A histidine in a loop, just ahead of three consecutive prolines, is the most distinctive residue of this site on a DUF4160 domain-containing protein from Bacteroidota. The starting nanobody (VHH) covered that loop, a neighbouring strand and a second loop bearing a tyrosine. All structures and outcomes here were computed rather than measured, with each effect judged by comparing predicted interfaces.

Target sequence: MPTISIIDSIKIDVYSREHPPPHFHAIYAEYEELIIISTLETYQGELPKTQRKKVIKWAKGREDILLENFKRLNPRL

Starting nanobody: EVQLLESGGGEVQPGGSLRLSCAASGFTISKNAMSWYRQAPGKQREWVSTIFRQGTTDYAESVKGRFTISRDNAKNTLYLQMSSLRAEDTAVYYCAKLLPLREMGGGDRQFYWGQGTLVTVKP

The predicted pose of the binder on its target:
């Protein structure tokens, strides 16, 4: 349920019980980065440069969908 | 050891201003995203604002144009300048820093929290 998409072995997750600002998790092997949905800036952590580029390319144009998922899973936050 | 100590809360009239401070120790604030949250009686904690590692800022819609987050990296201190205060801004205000990813839990366990500082906007 938290996984929104898988992109070349990169898992894109949106979790419940998380506080704003709205963000998603990008997970690749032992790496994890929390990315702000509105700006696509790093909130915490890091991915290898190649994987980060793929995530950002995928996420551009999908910010509204990601935000809707964050709001659905974290209603009142 | 990470410690966050808020100060600057108090009573203020509607339309008034306050500046909150959060003295940080045990880490460097300029290397971390830093946030303000608030909690009104009987409500869940509500996000107010975040300043990101690179210095960009973001705000909850309810405070945009009225509140300004900033930091003084030399003093390792986070600020929230509040203006045009309204009764609905009454809350305990908390400074917050994300836990390391490997230690992070859900909800309030996402963050280190300060003890809070009370802001009361009189009716």
């Amino acid at each position: 349920m938290p996984t929104i998409s898988i992109i070349d072995s990169i898992k894109i997750d949106v979790y419940s019980r998380e506080h704003p600002p709205p963000h998603f998790h990008a997970i690749y092997a032992e790496y994890e980065e929390l990315i702000i949905i509105s700006t696509l800036e790093t909130y915490q952590g890091e991915l290898p440069k190649t994987q980060r580029k793929k995530v950002i390319k995928w996420a551009k144009g999908r910010e509204d969908i990601l935000l809707e998922n964050f709001k659905r899973l974290n209603p009142r936050l | 050891e990470v410690q966050l100590l808020e100060s600057g809360g108090g009573e203020v009239q509607p339309g008034g201003s306050l500046r909150l401070s959060c003295a940080a120790s045990g880490f460097t604030i300029s290397k971390n995203a830093m946030s303000w949250y608030r909690q009104a009686p009987g409500k869940q904690r509500e996000w107010v604002s975040t300043i990101f590692r690179q210095g960009t800022t973001d705000y909850a819609e309810s405070v945009k144009g009225r509140f300004t987050i900033s930091r003084d990296n030399a003093k390792n201190t986070l600020y929230l300048q509040m203006s045009s205060l309204r009764a609905e801004d009454t809350a305990v205000y908390y400074c917050a820093k994300l836990l390391p990813l490997r230690e992070m839990g859900g909800g309030d366990r996402q963050f280190y929290w300060g003890q809070g500082t009370l802001v009361t906007v009189k009716p």

Residues are numbered sequentially along each chain, without an antibody numbering scheme. Each round edited the baseline, meaning the best design up to that point.

## Round 1: Q54R

Q54R, in CDR2, was predicted to improve binding and was carried forward. Gln54 had made no lasting contact, whereas Arg54 formed a salt bridge with the target's Glu41. A longer, positively charged side chain reaching this carboxylate probably explains the gain.

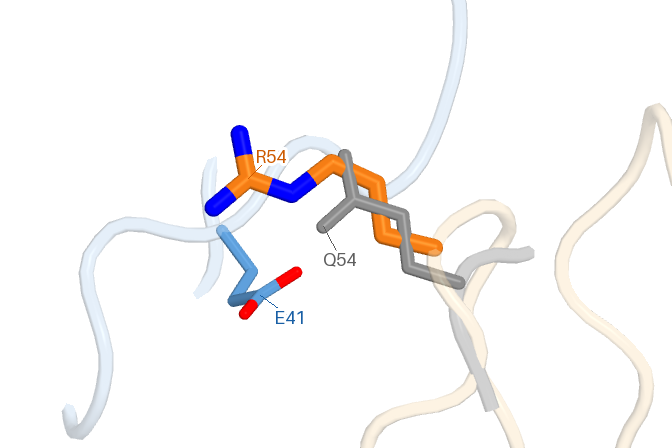
Q54R beside the target's Glu41, with the old side chain in gray, the new one in orange and the target in blue. Here and below, any dashes link polar atoms that lie close in one sampled model; the description keeps to bonds found in a majority of the models.

## Round 2: L98T

The CDR3 edit L98T was predicted to be very harmful and was dropped. Leu98 had rested against the target's Tyr43 and Gln44, and with threonine the complex could not be modelled reliably. A shorter, more polar side chain branched close to the backbone may be unable to reproduce leucine's fit.

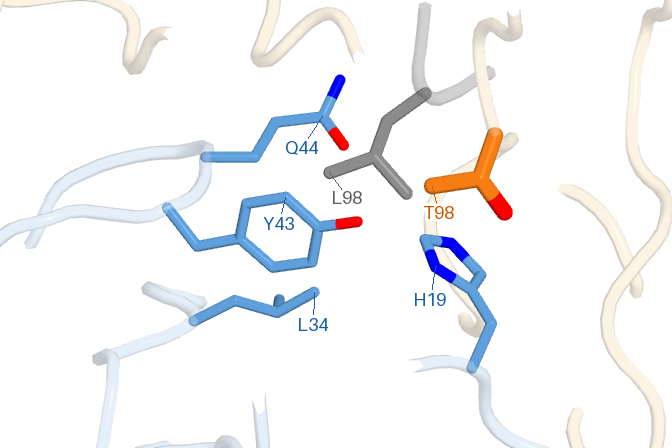
L98T with the target's His19, Leu34, Tyr43 and Gln44.

## Round 3: F111H

F111H, also in CDR3, was predicted to impair binding severely, so phenylalanine stayed. His111 still lay against the target's His19 and added a hydrogen bond to Tyr43, while the binder's Trp113 also reached His19. However, the binder's Phe52 lost contact with Tyr43, and its Asp108 lost a hydrogen bond to His19. The additions apparently could not offset those losses and the removal of a larger, nonpolar ring.

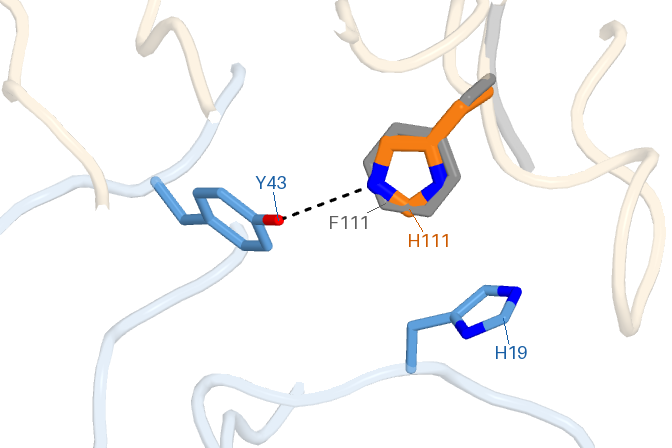
F111H with the target's His19 and Tyr43.

## Round 4: R53H

In CDR2, R53H was predicted to be harmful and was not kept. In the baseline, Arg53 leaned on the target's Thr42 and hydrogen-bonded to the backbone of Gly45. Histidine, probably too short, held neither contact. A new hydrogen bond from the binder's Gly107 backbone to the target's His19 did not compensate.

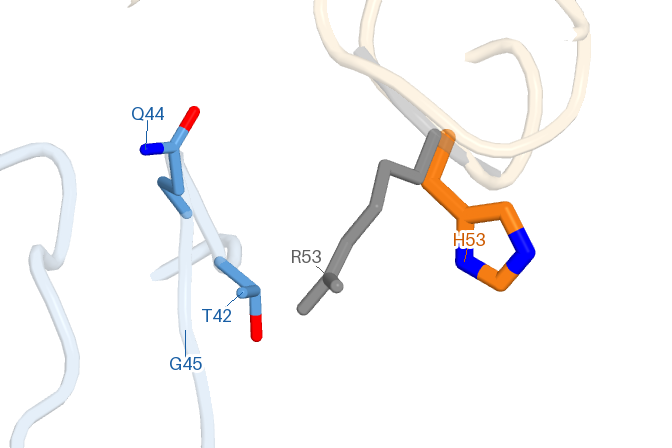
R53H near the target's Thr42, Gln44 and Gly45.

## Round 5: L101K

L101K, in CDR3, was predicted to impair binding greatly and was discarded. Leu101 had covered the target's Glu32, Leu34 and Gln44, but the lysine variant had no dependable placement. Although Glu32 offered an opposite charge, the cost of burying a charged group beside Leu34 may have outweighed any attraction.

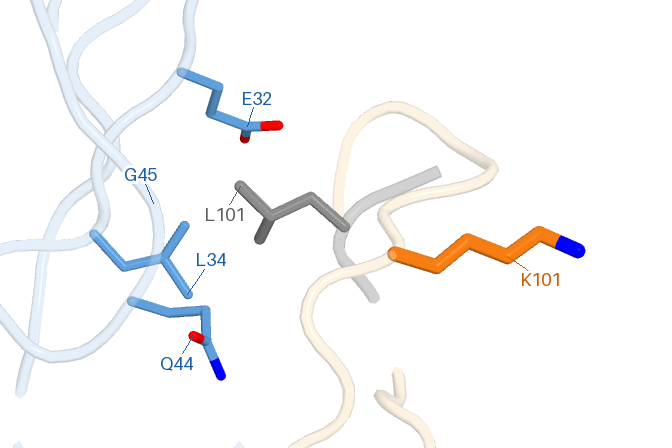
L101K with the target's Glu32, Leu34, Gln44 and Gly45.

## Round 6: A33I/Q110N

Together, A33I in CDR1 and Q110N in CDR3 were predicted to impair binding, and neither was retained. Ile33 met the target's Tyr43, as alanine had. Gln110 had lain along the target's Glu18 and hydrogen-bonded to the His19 backbone, whereas asparagine, one methylene shorter, only grazed Glu18.

Elsewhere, the binder's Arg53 traded its Thr42 and Gly45 contacts for a hydrogen bond to the target's Gln44. The binder's Met104 also reached Gln44, and its Thr56 stopped packing against Glu41. Lost reach at position 110 is a plausible cause, but the two edits were not separated.

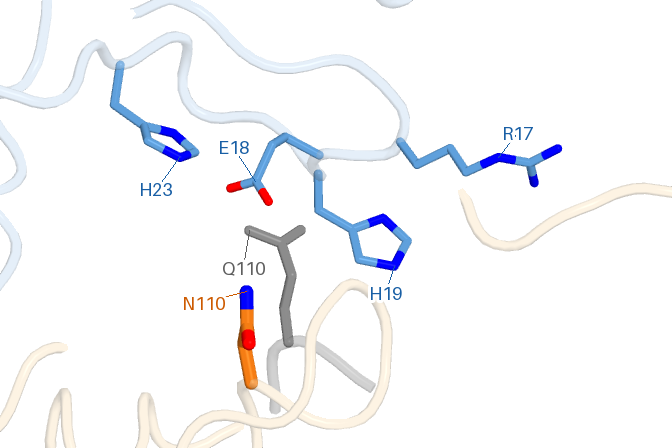
Q110N with the target's Arg17, Glu18, His19 and His23.

## Round 7: T50Q/Q110Y

The pair T50Q/Q110Y was predicted to be highly harmful, leaving the baseline unchanged. Thr50, in CDR2, had only brushed the target's Pro21 and Tyr43, while Gln110 had engaged Glu18 and the His19 backbone. The variant's position on the target was too uncertain to read contacts from. Both edits added bulk, and either could have crowded the interface.

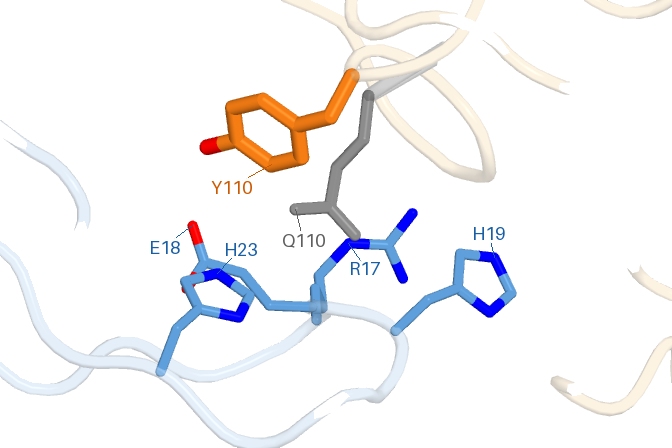
Q110Y laid onto the baseline's pose, with the target's Arg17, Glu18, His19 and His23.

## Round 8: L101F/G106S

Two CDR3 edits, L101F/G106S, were predicted to be helpful and both entered the baseline. Phe101 kept leucine's contacts with the target's Glu32, Leu34 and Gln44 and extended to Gly45. Ser106 settled against the target's Arg17, which glycine had scarcely reached, although the binder's Met104 lost touch with Leu34. Each edit added contact surface, so neither can take sole credit.

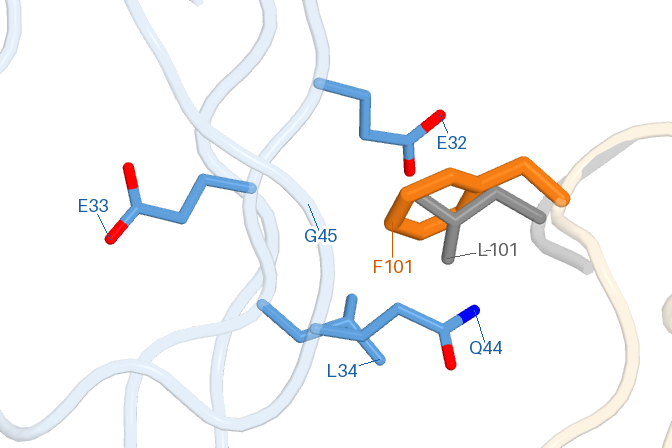
L101F with the target's Glu32, Glu33, Leu34, Gln44 and Gly45.

## Round 9: F52T/L99H

F52T in CDR2, combined with L99H in CDR3, was predicted to impair binding sharply, and both were dropped. Phe52 had spanned the target's Ile36, Glu41 and Tyr43, whereas threonine offered only a hydrogen bond to Glu41. His99 preserved the hydrogen bond to the target's Gln44, which came from the binder's backbone.

The binder's Thr50 gained contact with Pro21 and its Asp58 hydrogen-bonded to Ser38, but CDR3 lost its contact with Gly45 and both links to Arg17. Reduced hydrophobic packing at position 52 is a likely contributor, though a cost from His99 cannot be excluded.

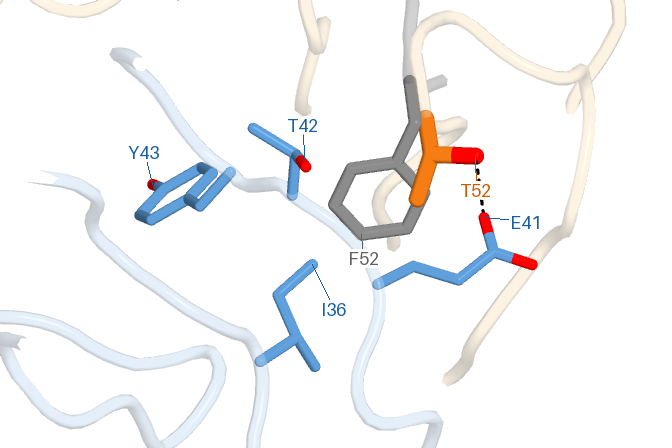
F52T with the target's Ile36, Glu41, Thr42 and Tyr43.

## Round 10: L98I

L98I was predicted to be very harmful, and leucine remained. No trustworthy complex emerged to show what became of the packing against the target's Tyr43 and Gln44. Isoleucine matches leucine in size and is similarly hydrophobic, but like threonine it branches at the beta carbon. The two results suggest that shape mattered at this position.

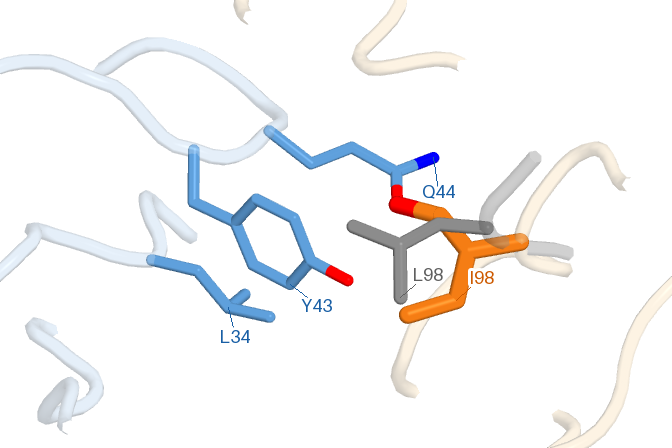
L98I beside the target's Leu34, Tyr43 and Gln44.

## Round 11: F101I

F101I was predicted to be harmless but offered no clear advantage, so the baseline kept Phe101. Isoleucine held the target's Glu32, Leu34 and Gln44 while giving up Gly45. On the binder, Met104 returned to Leu34, Arg53 hydrogen-bonded to Gln44, and Ser106 lost its packing against Arg17. With leucine, phenylalanine and isoleucine all accommodated, unlike lysine, this position seemed to need nonpolar character more than a particular shape.

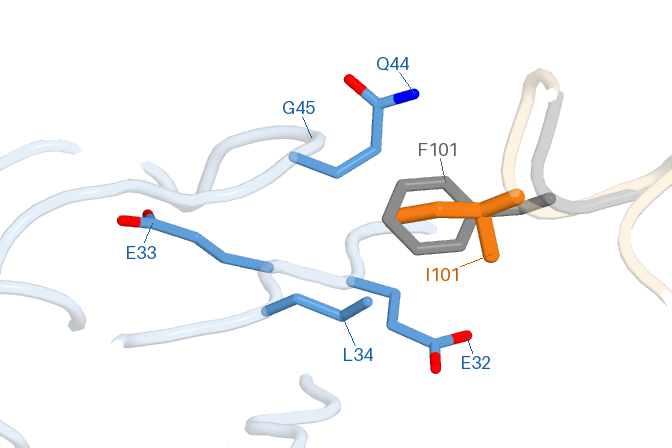
F101I with the target's Glu32, Glu33, Leu34, Gln44 and Gly45.

## Round 12: F111V

The edit F111V was predicted to impair binding heavily and was set aside. It removed the ring that had rested on the target's His19, and the nanobody could no longer be placed with confidence. Valine is nonpolar but small, and histidine aromatic but polar, so both size and hydrophobicity appeared to count here.

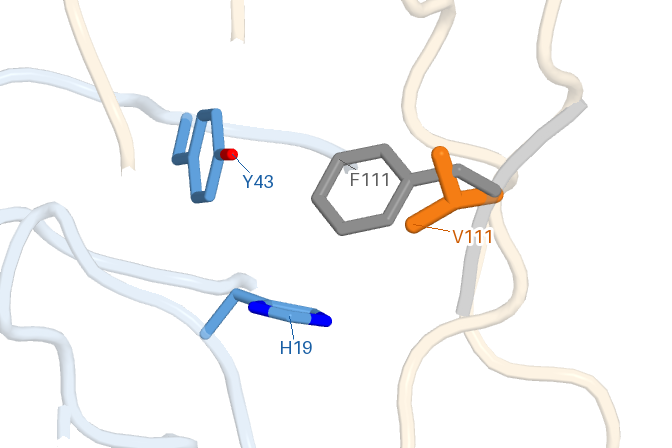
F111V laid onto the baseline's pose, with the target's His19 and Tyr43.

## Round 13: F52W

F52W was predicted to be strongly harmful and was not adopted. Phenylalanine had fitted among the target's Ile36, Glu41 and Tyr43, while tryptophan yielded no reliable binding arrangement. Its double ring may have been too large for that space.

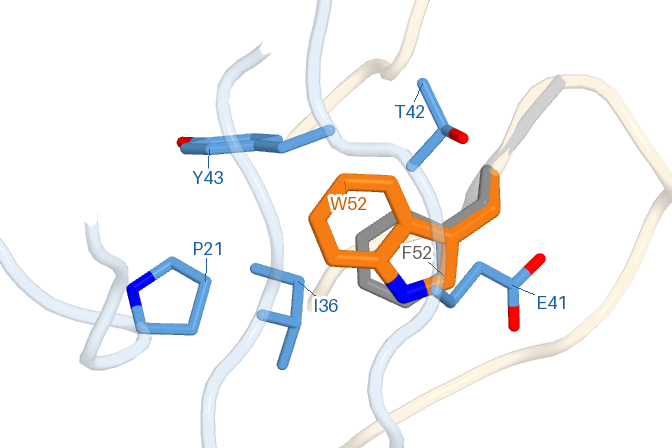
F52W laid onto the baseline's pose, with the target's Pro21, Ile36, Glu41 and Tyr43.

## Round 14: F52L

F52L was predicted to improve binding and became part of the baseline. Leu52 retained the contacts with the target's Ile36, Glu41 and Tyr43, and the binder's Thr50 now pressed against Pro21. Leucine may have let CDR2 sit closer, avoiding tryptophan's bulk while supplying the nonpolar surface that threonine lacked.

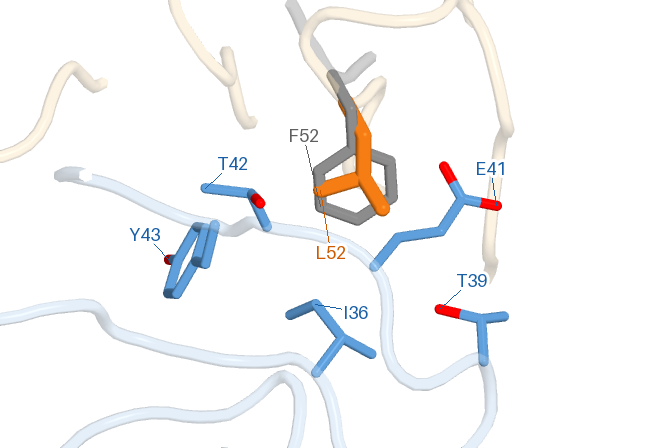
F52L with the target's Ile36, Thr39, Glu41, Thr42 and Tyr43.

## Round 15: D58L

Also in CDR2, D58L was predicted to be helpful and was kept. Asp58 had made only glancing contact with the target's Ser38, whereas Leu58 lay against Pro21 and Ile36. Replacing a little-used charge with a hydrocarbon side chain probably extended the hydrophobic patch beside the binder's Leu52.

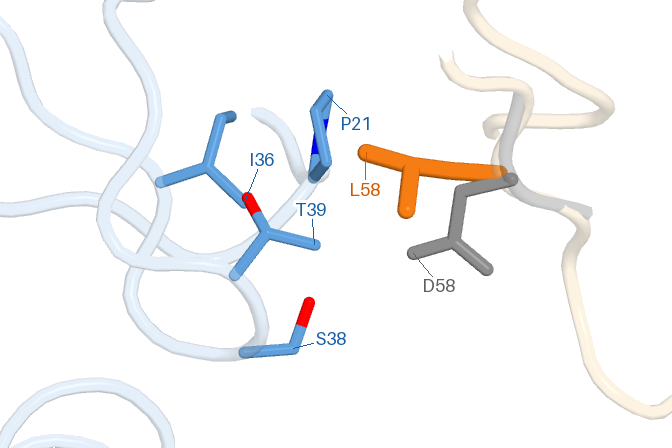
D58L with the target's Pro21, Ile36, Ser38 and Thr39.

## Round 16: S106W

S106W, in CDR3, was predicted to be neutral, and serine stayed. Ser106 had contacted only the target's Arg17, while tryptophan spread across Tyr15, Arg17 and Glu18. The contacts do not explain why this wider footprint brought no benefit.

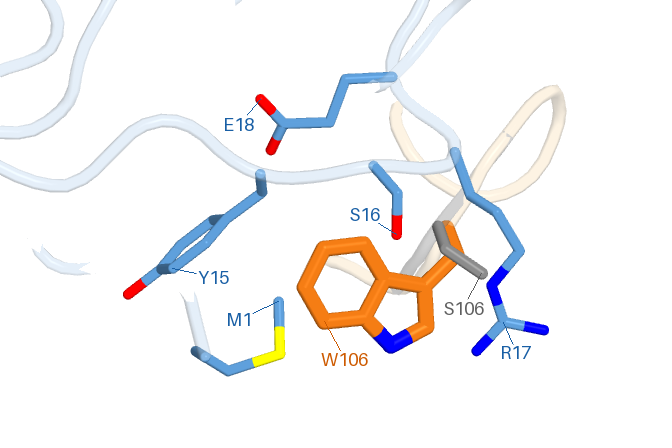
S106W with the target's Tyr15, Ser16, Arg17 and Glu18.

## The resulting design

The best design came from round 15 and carried F52L/Q54R/D58L/L101F/G106S. These edits together were predicted to improve binding greatly over the start, and the interface was modelled with confidence.

Final nanobody: EVQLLESGGGEVQPGGSLRLSCAASGFTISKNAMSWYRQAPGKQREWVSTILRRGTTLYAESVKGRFTISRDNAKNTLYLQMSSLRAEDTAVYYCAKLLPFREMGSGDRQFYWGQGTLVTVKP

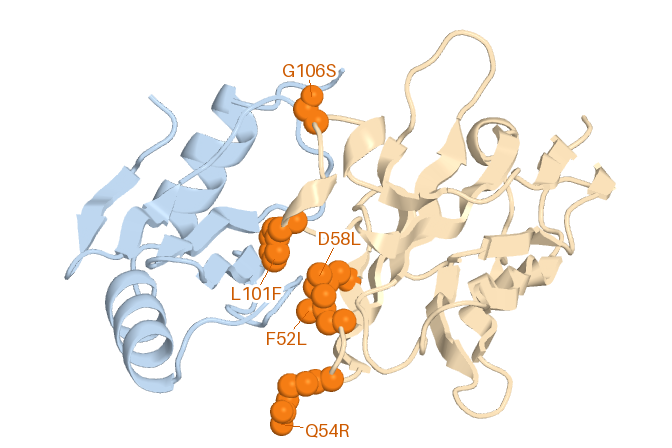
The whole final complex, with the target in pale blue, the binder in pale orange and side chains that differ from the start as orange spheres.

## What the target wants from a binder

The predictions favored well-fitted hydrophobic side chains over the target's strand and Tyr43 loop. On the binder, that meant leucine at 98 against Tyr43 and Gln44, leucine at 52 against Ile36 and Tyr43, and leucine at 58 against Pro21 and Ile36. Position 101, over Leu34, accepted phenylalanine and isoleucine about equally. At the target's His19 and the adjoining prolines, the preferred binder offered the ring of Phe111, alongside framework residues Tyr37 and Trp47, which were never varied.

Among the binder's polar residues, the predictions favored long side chains: Arg53 reaching the target's Gly45 backbone and, less certainly, Gln110 reaching the His19 backbone. Arginine at 54 was also favored, although its salt bridge to Glu41 was not among the final design's steady contacts.

The changes to avoid, by these predictions, were beta-branching at 98, lysine at 101, a smaller or more polar residue at 111, histidine at 53, and tryptophan or probably threonine at 52.